Side-chain replacements in a nanobody against a FAT domain-containing protein

The target is a FAT domain-containing protein from Macrostomum lignano, possibly just one domain of it: MSCNQLELDNDCRSHSLPSGVWADALIQLEVTNRMPYNSLLAWYRRALSCCPYSVRLWCQLADCQLRRGAPWPAVRDTLDAALNSGLHSESDLALLDAKLRFCAAVYFYRNLLETKRH

The starting binder is a nanobody of 124 residues: QVQLVESGGGLVQAGGSLKVSCAASGRTFDEYYMAWFRQAPGKEREFVSGISTLFFTFYADSVKGRFTISRDNTKNTVSLQMDSLKPEDTAVYYCAARESRRGRIYRRESYGYWGQGTQVTVSS

Predicted complex (target, then binder):
């Protein structure tokens, strides 16, 4: 059920884990263990320092931020960081750009609804 | 409208270490991507390292594993710790702030604010 957080915390080899293992573990930490956002972000930063070319991990982090109500600059920084993480194939860049546009649209509509209250 | 001032450059022996720092003044430091570029004589200014507003770090292949970028948003500083220095690292090091949130972090054209640079010299 829950991810083995102690194994991740204590495993000095965690920096060599495949990106899919990271992605699955991070979902389990969020969903099963209900990890707080700031702690989860720190784990994503570690995962992405190990696997900077994983479009899946970058997009998963952006989705996590959307679910947690992070402000637009945080989500934009995440996807901008993804676009600048190194060499990406043309299809990977297209996926990241599409994700950025999708998230921007989500925040545009959220901000429109909130403008009258501020 | 941020002003950037580098410090900490100097002469160091090959294999040594040096830390350069950049103090930022002006508003909203915490909203800027910060980067270090360097320019050796006769060469184009090249990206060295960058750090996002969420502390994601980026490194040119030539310095990865040897250099460490960090930022302190309470002191409005960005620093570059340079270990295992080589003569090839000799250059003027520039602090830069990204004015636009679009454009590649590696490209100097993405940065609207620059310091005057600090010289780092690595002798054999």
């Amino acid at each position: 059920m829950s991810c083995n957080q102690l194994e991740l915390d204590n495993d000095c080899r965690s920096h060599s884990l495949p990106s899919g293992v990271w992605a699955d573990a991070l979902i389990q930490l969020e969903v099963t263990n209900r990890m707080p956002y700031n702690s989860l972000l720190a784990w994503y930063r570690r995962a992405l320092s190990c696997c900077p070319y994983s479009v899946r991990l970058w997009c998963q982090l952006a989705d996590c931020q959307l679910r947690r109500g992070a402000p637009w600059p945080a989500v934009r920084d995440t996807l901008d960081a993804a676009l600048n993480s190194g060499l990406h194939s043309e299809s990977d860049l297209a996926l990241l750009d599409a994700k950025l546009r999708f998230c921007a649209a989500v925040y545009f509509y959220r901000n429109l609804l909130e403008t009258k209250r501020h | 409208q941020v002003q950037l001032v580098e410090s900490g450059g100097g002469l160091v022996q090959a294999g040594g270490s040096l830390k350069v720092s950049c103090a930022a003044s002006g508003r909203t430091f915490d909203e800027y991507y910060m980067a270090w570029f360097r320019q050796a004589p006769g060469k184009e200014r090249e990206f060295v390292s960058g750090i996002s507003t969420l502390f994601f770090t980026f490194y040119a292949d030539s310095v990865k594993g040897r250099f460490t970028i960090s930022r302190d948003n309470t002191k409005n500083t960005v620093s570059l710790q340079m270990d295992s220095l080589k003569p090839e690292d000799t250059a003027v090091y520039y602090c830069a702030a990204r004015e636009s949130r679009r454009g590649r972090i590696y490209r100097r054209e993405s940065y609207g604010y620059w310091g005057q640079g600090t010289q780092v010299t690595v002798s054999s």

The site on the target is mostly helical. It includes the nonpolar L48, W58, L61, A81 and L83, the charged R45, R76, D77 and D80, and the polar S49, T78, N84 and S85, with P52, Y53 and G86 in adjoining loops. Residues are numbered sequentially along each chain, not by an antibody scheme. All structures and all gains or losses in binding are computed, and none has been checked by experiment. Each mutant is made from the current lead and compared with it, beginning with the starting nanobody.

1. Y106→N, in CDR3, is predicted to be damaging. The replacement trades a large aromatic ring for a short polar amide. Neither the starting nanobody nor this mutant can be placed reliably on the target, so no particular contact accounts for the difference. The starting sequence remains the current lead.

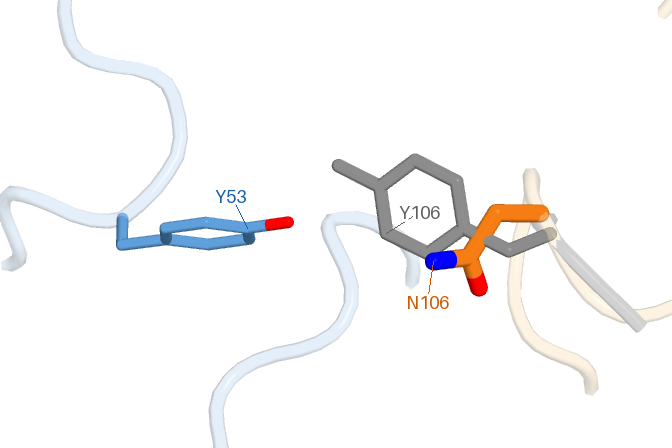
Y106→N near target Y53, with the old binder laid onto the new pose; the old side chain is gray, the new one orange and target residues blue. Only one of the repeated predictions is pictured each time, with dashes for its possible hydrogen bonds; the text follows the consensus of the predictions, so the two can differ.

2. F58→R, in CDR2, is expected to give a weaker binder. A flexible, positively charged side chain takes the place of a nonpolar ring, and such a group is generally costly to bury. With the binding geometry uncertain before and after, that explanation is only a possibility. F58 is kept.

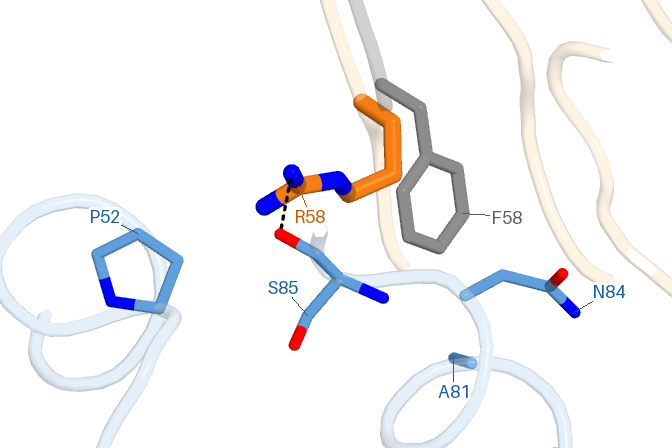
F58→R with target P52, A81, N84 and S85.

3. R101→S, in CDR3, is predicted to be tolerated, leaving binding about the same. Serine removes both the charge and most of the length of the side chain. Neither version has a dependable pose, so this says little about what the arginine might do in a settled interface. The replacement is not adopted.

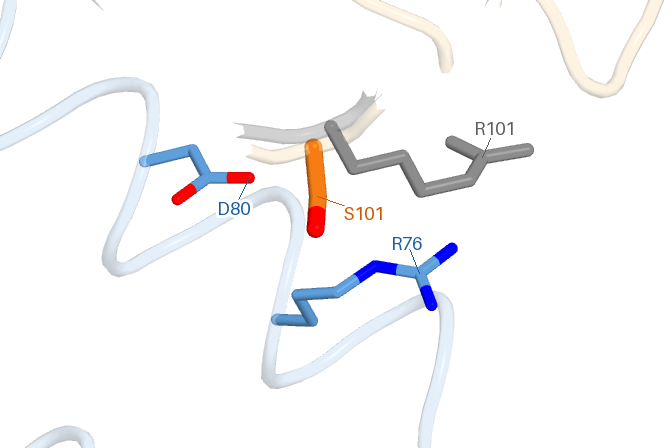
R101→S with target R76 and D80.

4. I105→H, also in CDR3, is predicted to impair binding. A branched hydrocarbon gives way to a more polar imidazole ring. The placement of the nanobody stays unresolved, leaving no contacts from which to argue a cause, and the current lead retains I105.

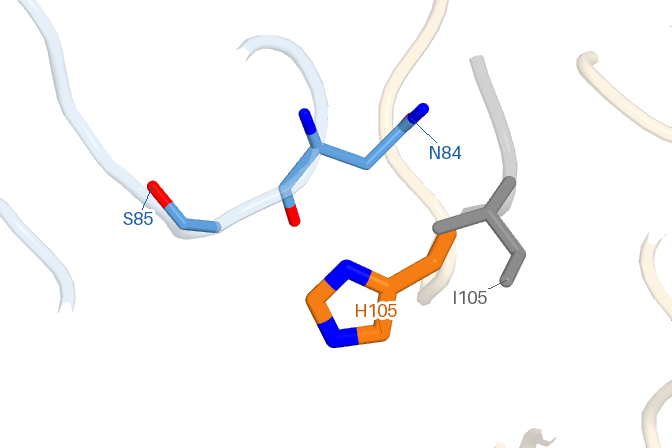
I105→H with target N84 and S85.

5. F55→S, in CDR2, makes no appreciable difference to predicted binding. Losing an entire aromatic ring should matter if the ring were well buried, but neither model is certain enough to show whether it is. The starting sequence continues as the current lead.

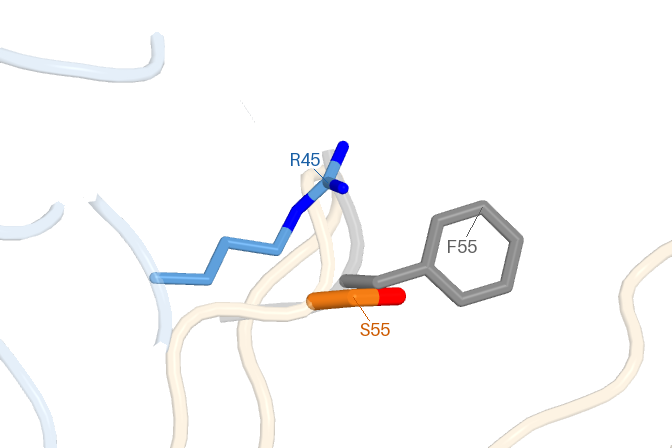
F55→S with target R45.

6. S100→R, in CDR3, is predicted to be advantageous. The nanobody now takes up a credible pose, in which the new arginine lies against target R76 and D80 and forms salt bridges with D77 and D80. Serine has neither the reach nor the charge to do this. The attraction to the aspartates apparently outweighs the repulsion from nearby R76. This mutant becomes the current lead.

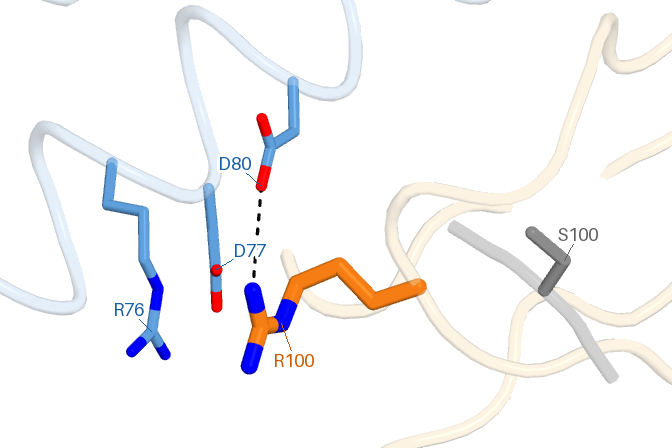
S100→R with target R76, D77 and D80, the old binder laid onto the new pose.

7. R104→P, in CDR3, is expected to give a much stronger binder. The arginine donates a hydrogen bond to the backbone of target L87, whereas the proline rests against target G86. Elsewhere, binder Y33 gains a hydrogen bond to target N84 and binder R102 meets target L83, while binder I105 stops packing against N84. Proline restricts the backbone and may hold CDR3 in a shape that suits this surface, which could be worth more than the lost bond. The current lead now carries S100→R + R104→P.

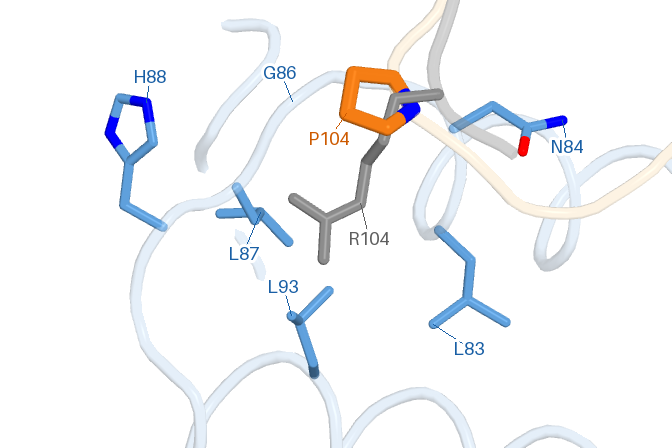
R104→P with target L83, N84, G86, L87, H88 and L93.

8. R101→G, in CDR3, is predicted to be severely damaging. In the current lead, this residue hydrogen-bonds through its backbone to target N84; the glycine merely grazes target D80. Other contacts go too: the bond from binder Y33 to N84, the salt bridge from binder R100 to D80, and the contact of binder R102 with target L83. Glycine may loosen the loop enough to unsettle its neighbours. The earlier tolerance of serine here was seen before the nanobody had a defined pose. R101 stays.

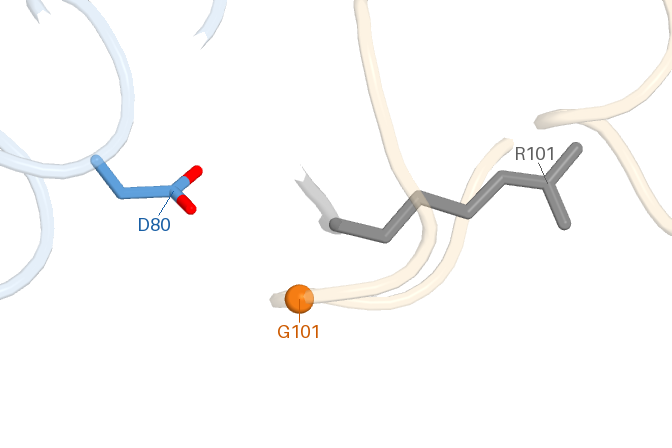
R101→G with target D80.

9. Y106→I, in CDR3, is predicted to impair binding. The tyrosine lies against target G86, but isoleucine keeps no consistent hold on the target, and binder R102 loses touch with target L83. A glycine leaves the target backbone exposed, and a long, flat ring probably covers it better than a shorter side chain can. Asparagine also fared worse here, and the tyrosine is retained.

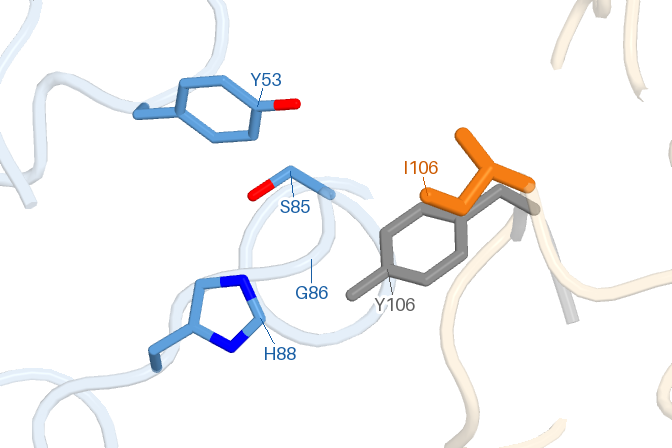
Y106→I with target Y53, S85, G86 and H88.

10. F58→Y, in CDR2, is expected to give a far weaker binder. The phenylalanine nestles against target P52, W58 and S85, and with tyrosine the complex no longer has a trustworthy pose. The only chemical difference is a hydroxyl group, which suggests that the spot has no room or no partner for a polar tip. The current lead is unchanged.

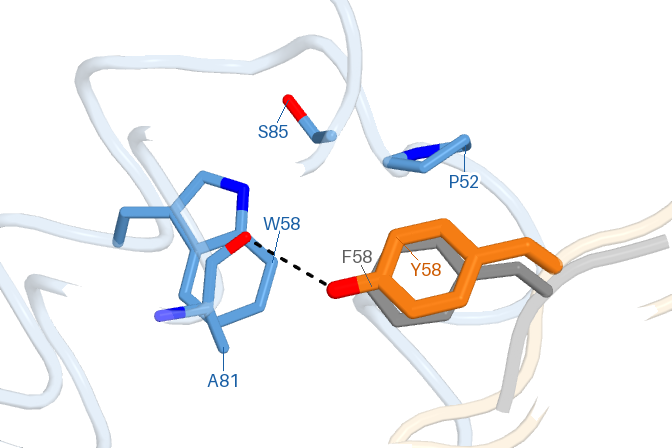
F58→Y with target P52, W58, A81 and S85.

11. R101→T, in CDR3, is predicted to be damaging. Threonine preserves the backbone hydrogen bond to target N84, so the contacts do not explain the decline. The positive charge of arginine may help near the target's aspartates, or threonine's branching may suit the loop less well. The current lead keeps R101.

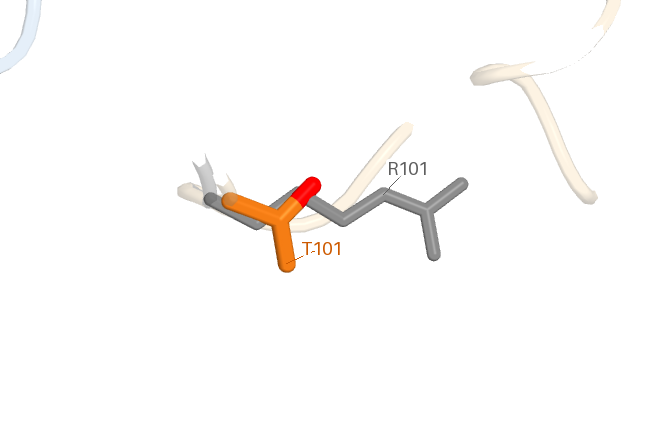
R101→T, with no target residue close enough to be drawn.

12. L54→G, in CDR2, is predicted to improve binding. The leucine's packing against target A74 and D77 disappears, while the backbone hydrogen bond to target R45 survives. Binder T57 gains a backbone hydrogen bond to target S49. In CDR3, R101 gives up its backbone bond to target N84 and instead lies against D80 in a salt bridge; R100 loses its bridge to target D77, and R102 leaves target L83. Glycine may let CDR2 settle into a better fit, with CDR3 adjusting in turn. The current lead becomes L54→G + S100→R + R104→P.

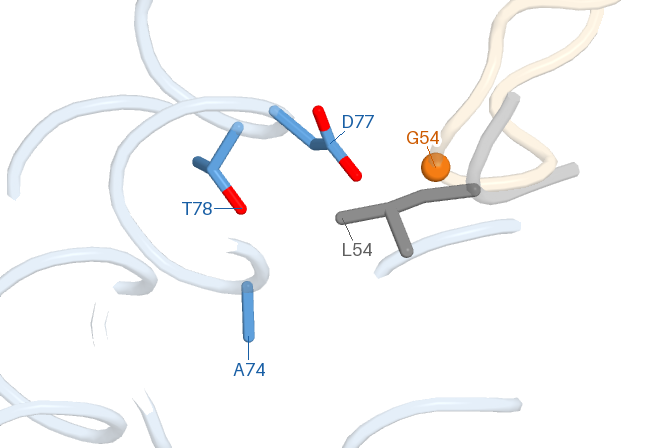
L54→G with target A74, D77 and T78.

13. With F56→L, in CDR2, predicted binding falls sharply. The phenylalanine sits in a largely nonpolar pocket formed by target R45, L48, W58, L61, T78 and A81, whereas the leucine mutant cannot be positioned with any certainty. Leucine is also hydrophobic, so the size and flat shape of the ring seem to be what make it an anchor. F56 is kept.

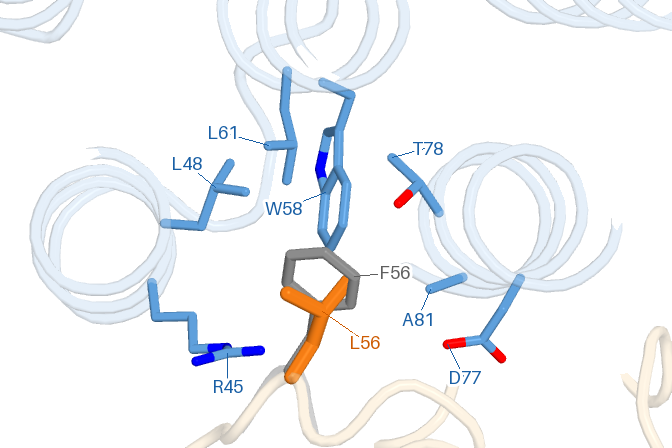
F56→L with target R45, L48, W58, L61, D77, T78 and A81.

14. F58→V, in CDR2, is predicted to be strongly damaging. Valine makes no lasting contact where the ring meets target P52, W58 and S85. Binder R101 shifts from target D80 back to its backbone bond with N84, and binder R102 gains a salt bridge with target D97, but these do not compensate. Taken with arginine and tyrosine, the result suggests that position 58 needs a side chain both large and wholly nonpolar. The mutant is set aside.

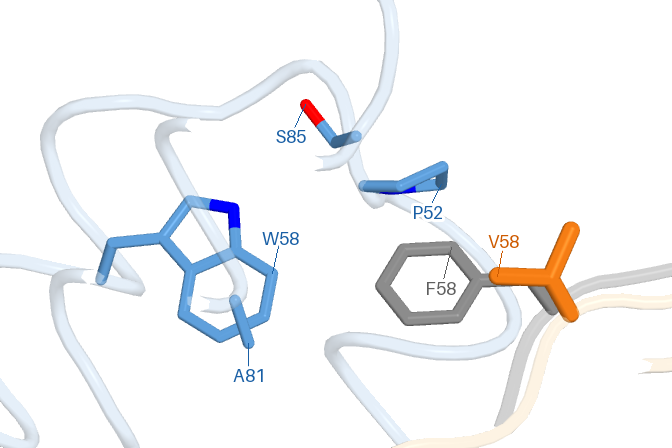
F58→V with target P52, W58, A81 and S85.

15. Y33→F, in CDR1, is expected to give a weaker binder. The tyrosine touches target N84 and hydrogen-bonds to it and to the backbone of target A81. Phenylalanine still packs against both residues but can make neither bond, so the hydroxyl is the likely source of the difference. The same group that is unwelcome at binder position 58 has polar partners here, and Y33 remains.

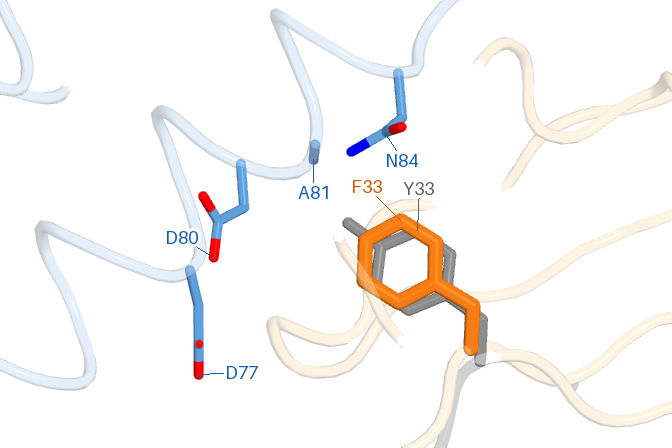
Y33→F with target D77, D80, A81 and N84.

16. G54→I, in CDR2, is predicted to impair binding greatly. Isoleucine contacts target P73 and D77, and its backbone bonds to D77 instead of target R45. Binder S52 and T53 also gain hydrogen bonds to D77, and binder F55 reaches target L41. However, binder F56 loses target L48, and binder T57 loses its hydrogen bonds to target S49. The branched side chain appears to shift CDR2, buying new contacts at the expense of more valuable ones. The glycine stays.

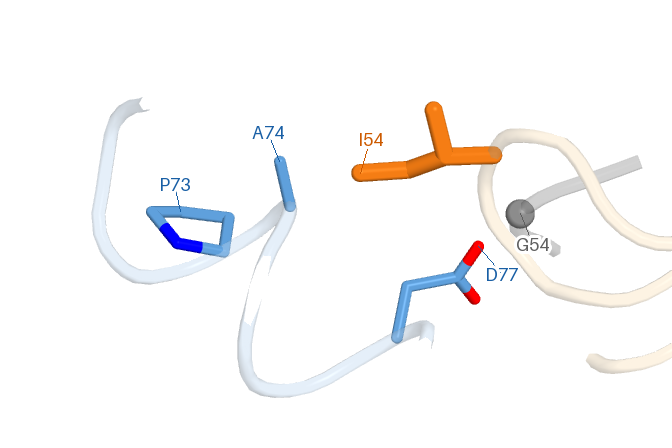
G54→I with target P73, A74 and D77.

17. G54→Y, in CDR2, is predicted to be damaging, though less so than isoleucine. The tyrosine keeps the backbone hydrogen bond to target R45 and adds packing against target L41, A74 and D77. Binder R101 abandons target D80 for its backbone bond to N84, and binder R102 returns to target L83, much as with leucine at position 54. A bulky side chain here seems to prevent the arrangement that glycine allows. Size alone does not set the penalty, since the smaller isoleucine costs more. The current lead stands.

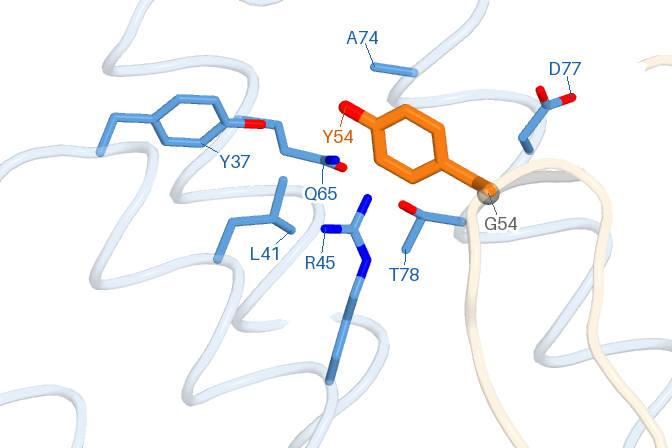
G54→Y with target Y37, L41, R45, Q65, A74, D77 and T78.

The best design overall carries L54→G + S100→R + R104→P. It has a confidently modelled interface and is expected to be a far stronger binder than the starting nanobody.

Its sequence is: QVQLVESGGGLVQAGGSLKVSCAASGRTFDEYYMAWFRQAPGKEREFVSGISTGFFTFYADSVKGRFTISRDNTKNTVSLQMDSLKPEDTAVYYCAARERRRGPIYRRESYGYWGQGTQVTVSS

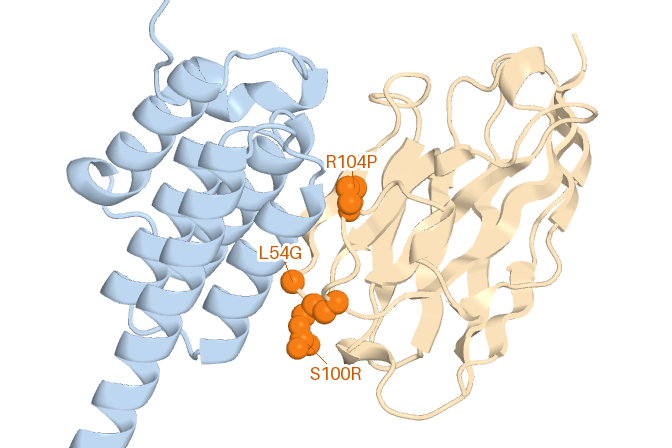
The whole final complex, with the target in pale blue, the binder in pale orange and the side chains that differ from the start as orange spheres.

For this target, the predictions favor a binder anchored by CDR2 phenylalanines: F56 in the pocket around target L48, W58 and L61, and F58 against target P52, W58 and S85. They favor glycine at binder position 54, with the CDR2 backbone bonded to target R45 and S49. Beside this nonpolar patch, they favor arginines at binder positions 100 and 101 to pair with target D80, and tyrosine at 33 to hydrogen-bond with target A81 and N84. N84 also bonds to binder R98 and to the backbones of R100 and I105. Over target G86, the preferred binder residues are a rigid proline at 104 and a broad tyrosine at 106.

The predictions disfavor smaller aliphatic side chains at binder positions 56 and 58, a polar or charged tip at 58, loss of the hydroxyl at 33, glycine or threonine at 101, and shorter side chains at 106. They also disfavor bulk at 54, even when it adds contacts, because those contacts appear to come at the cost of a better fit across the rest of the site.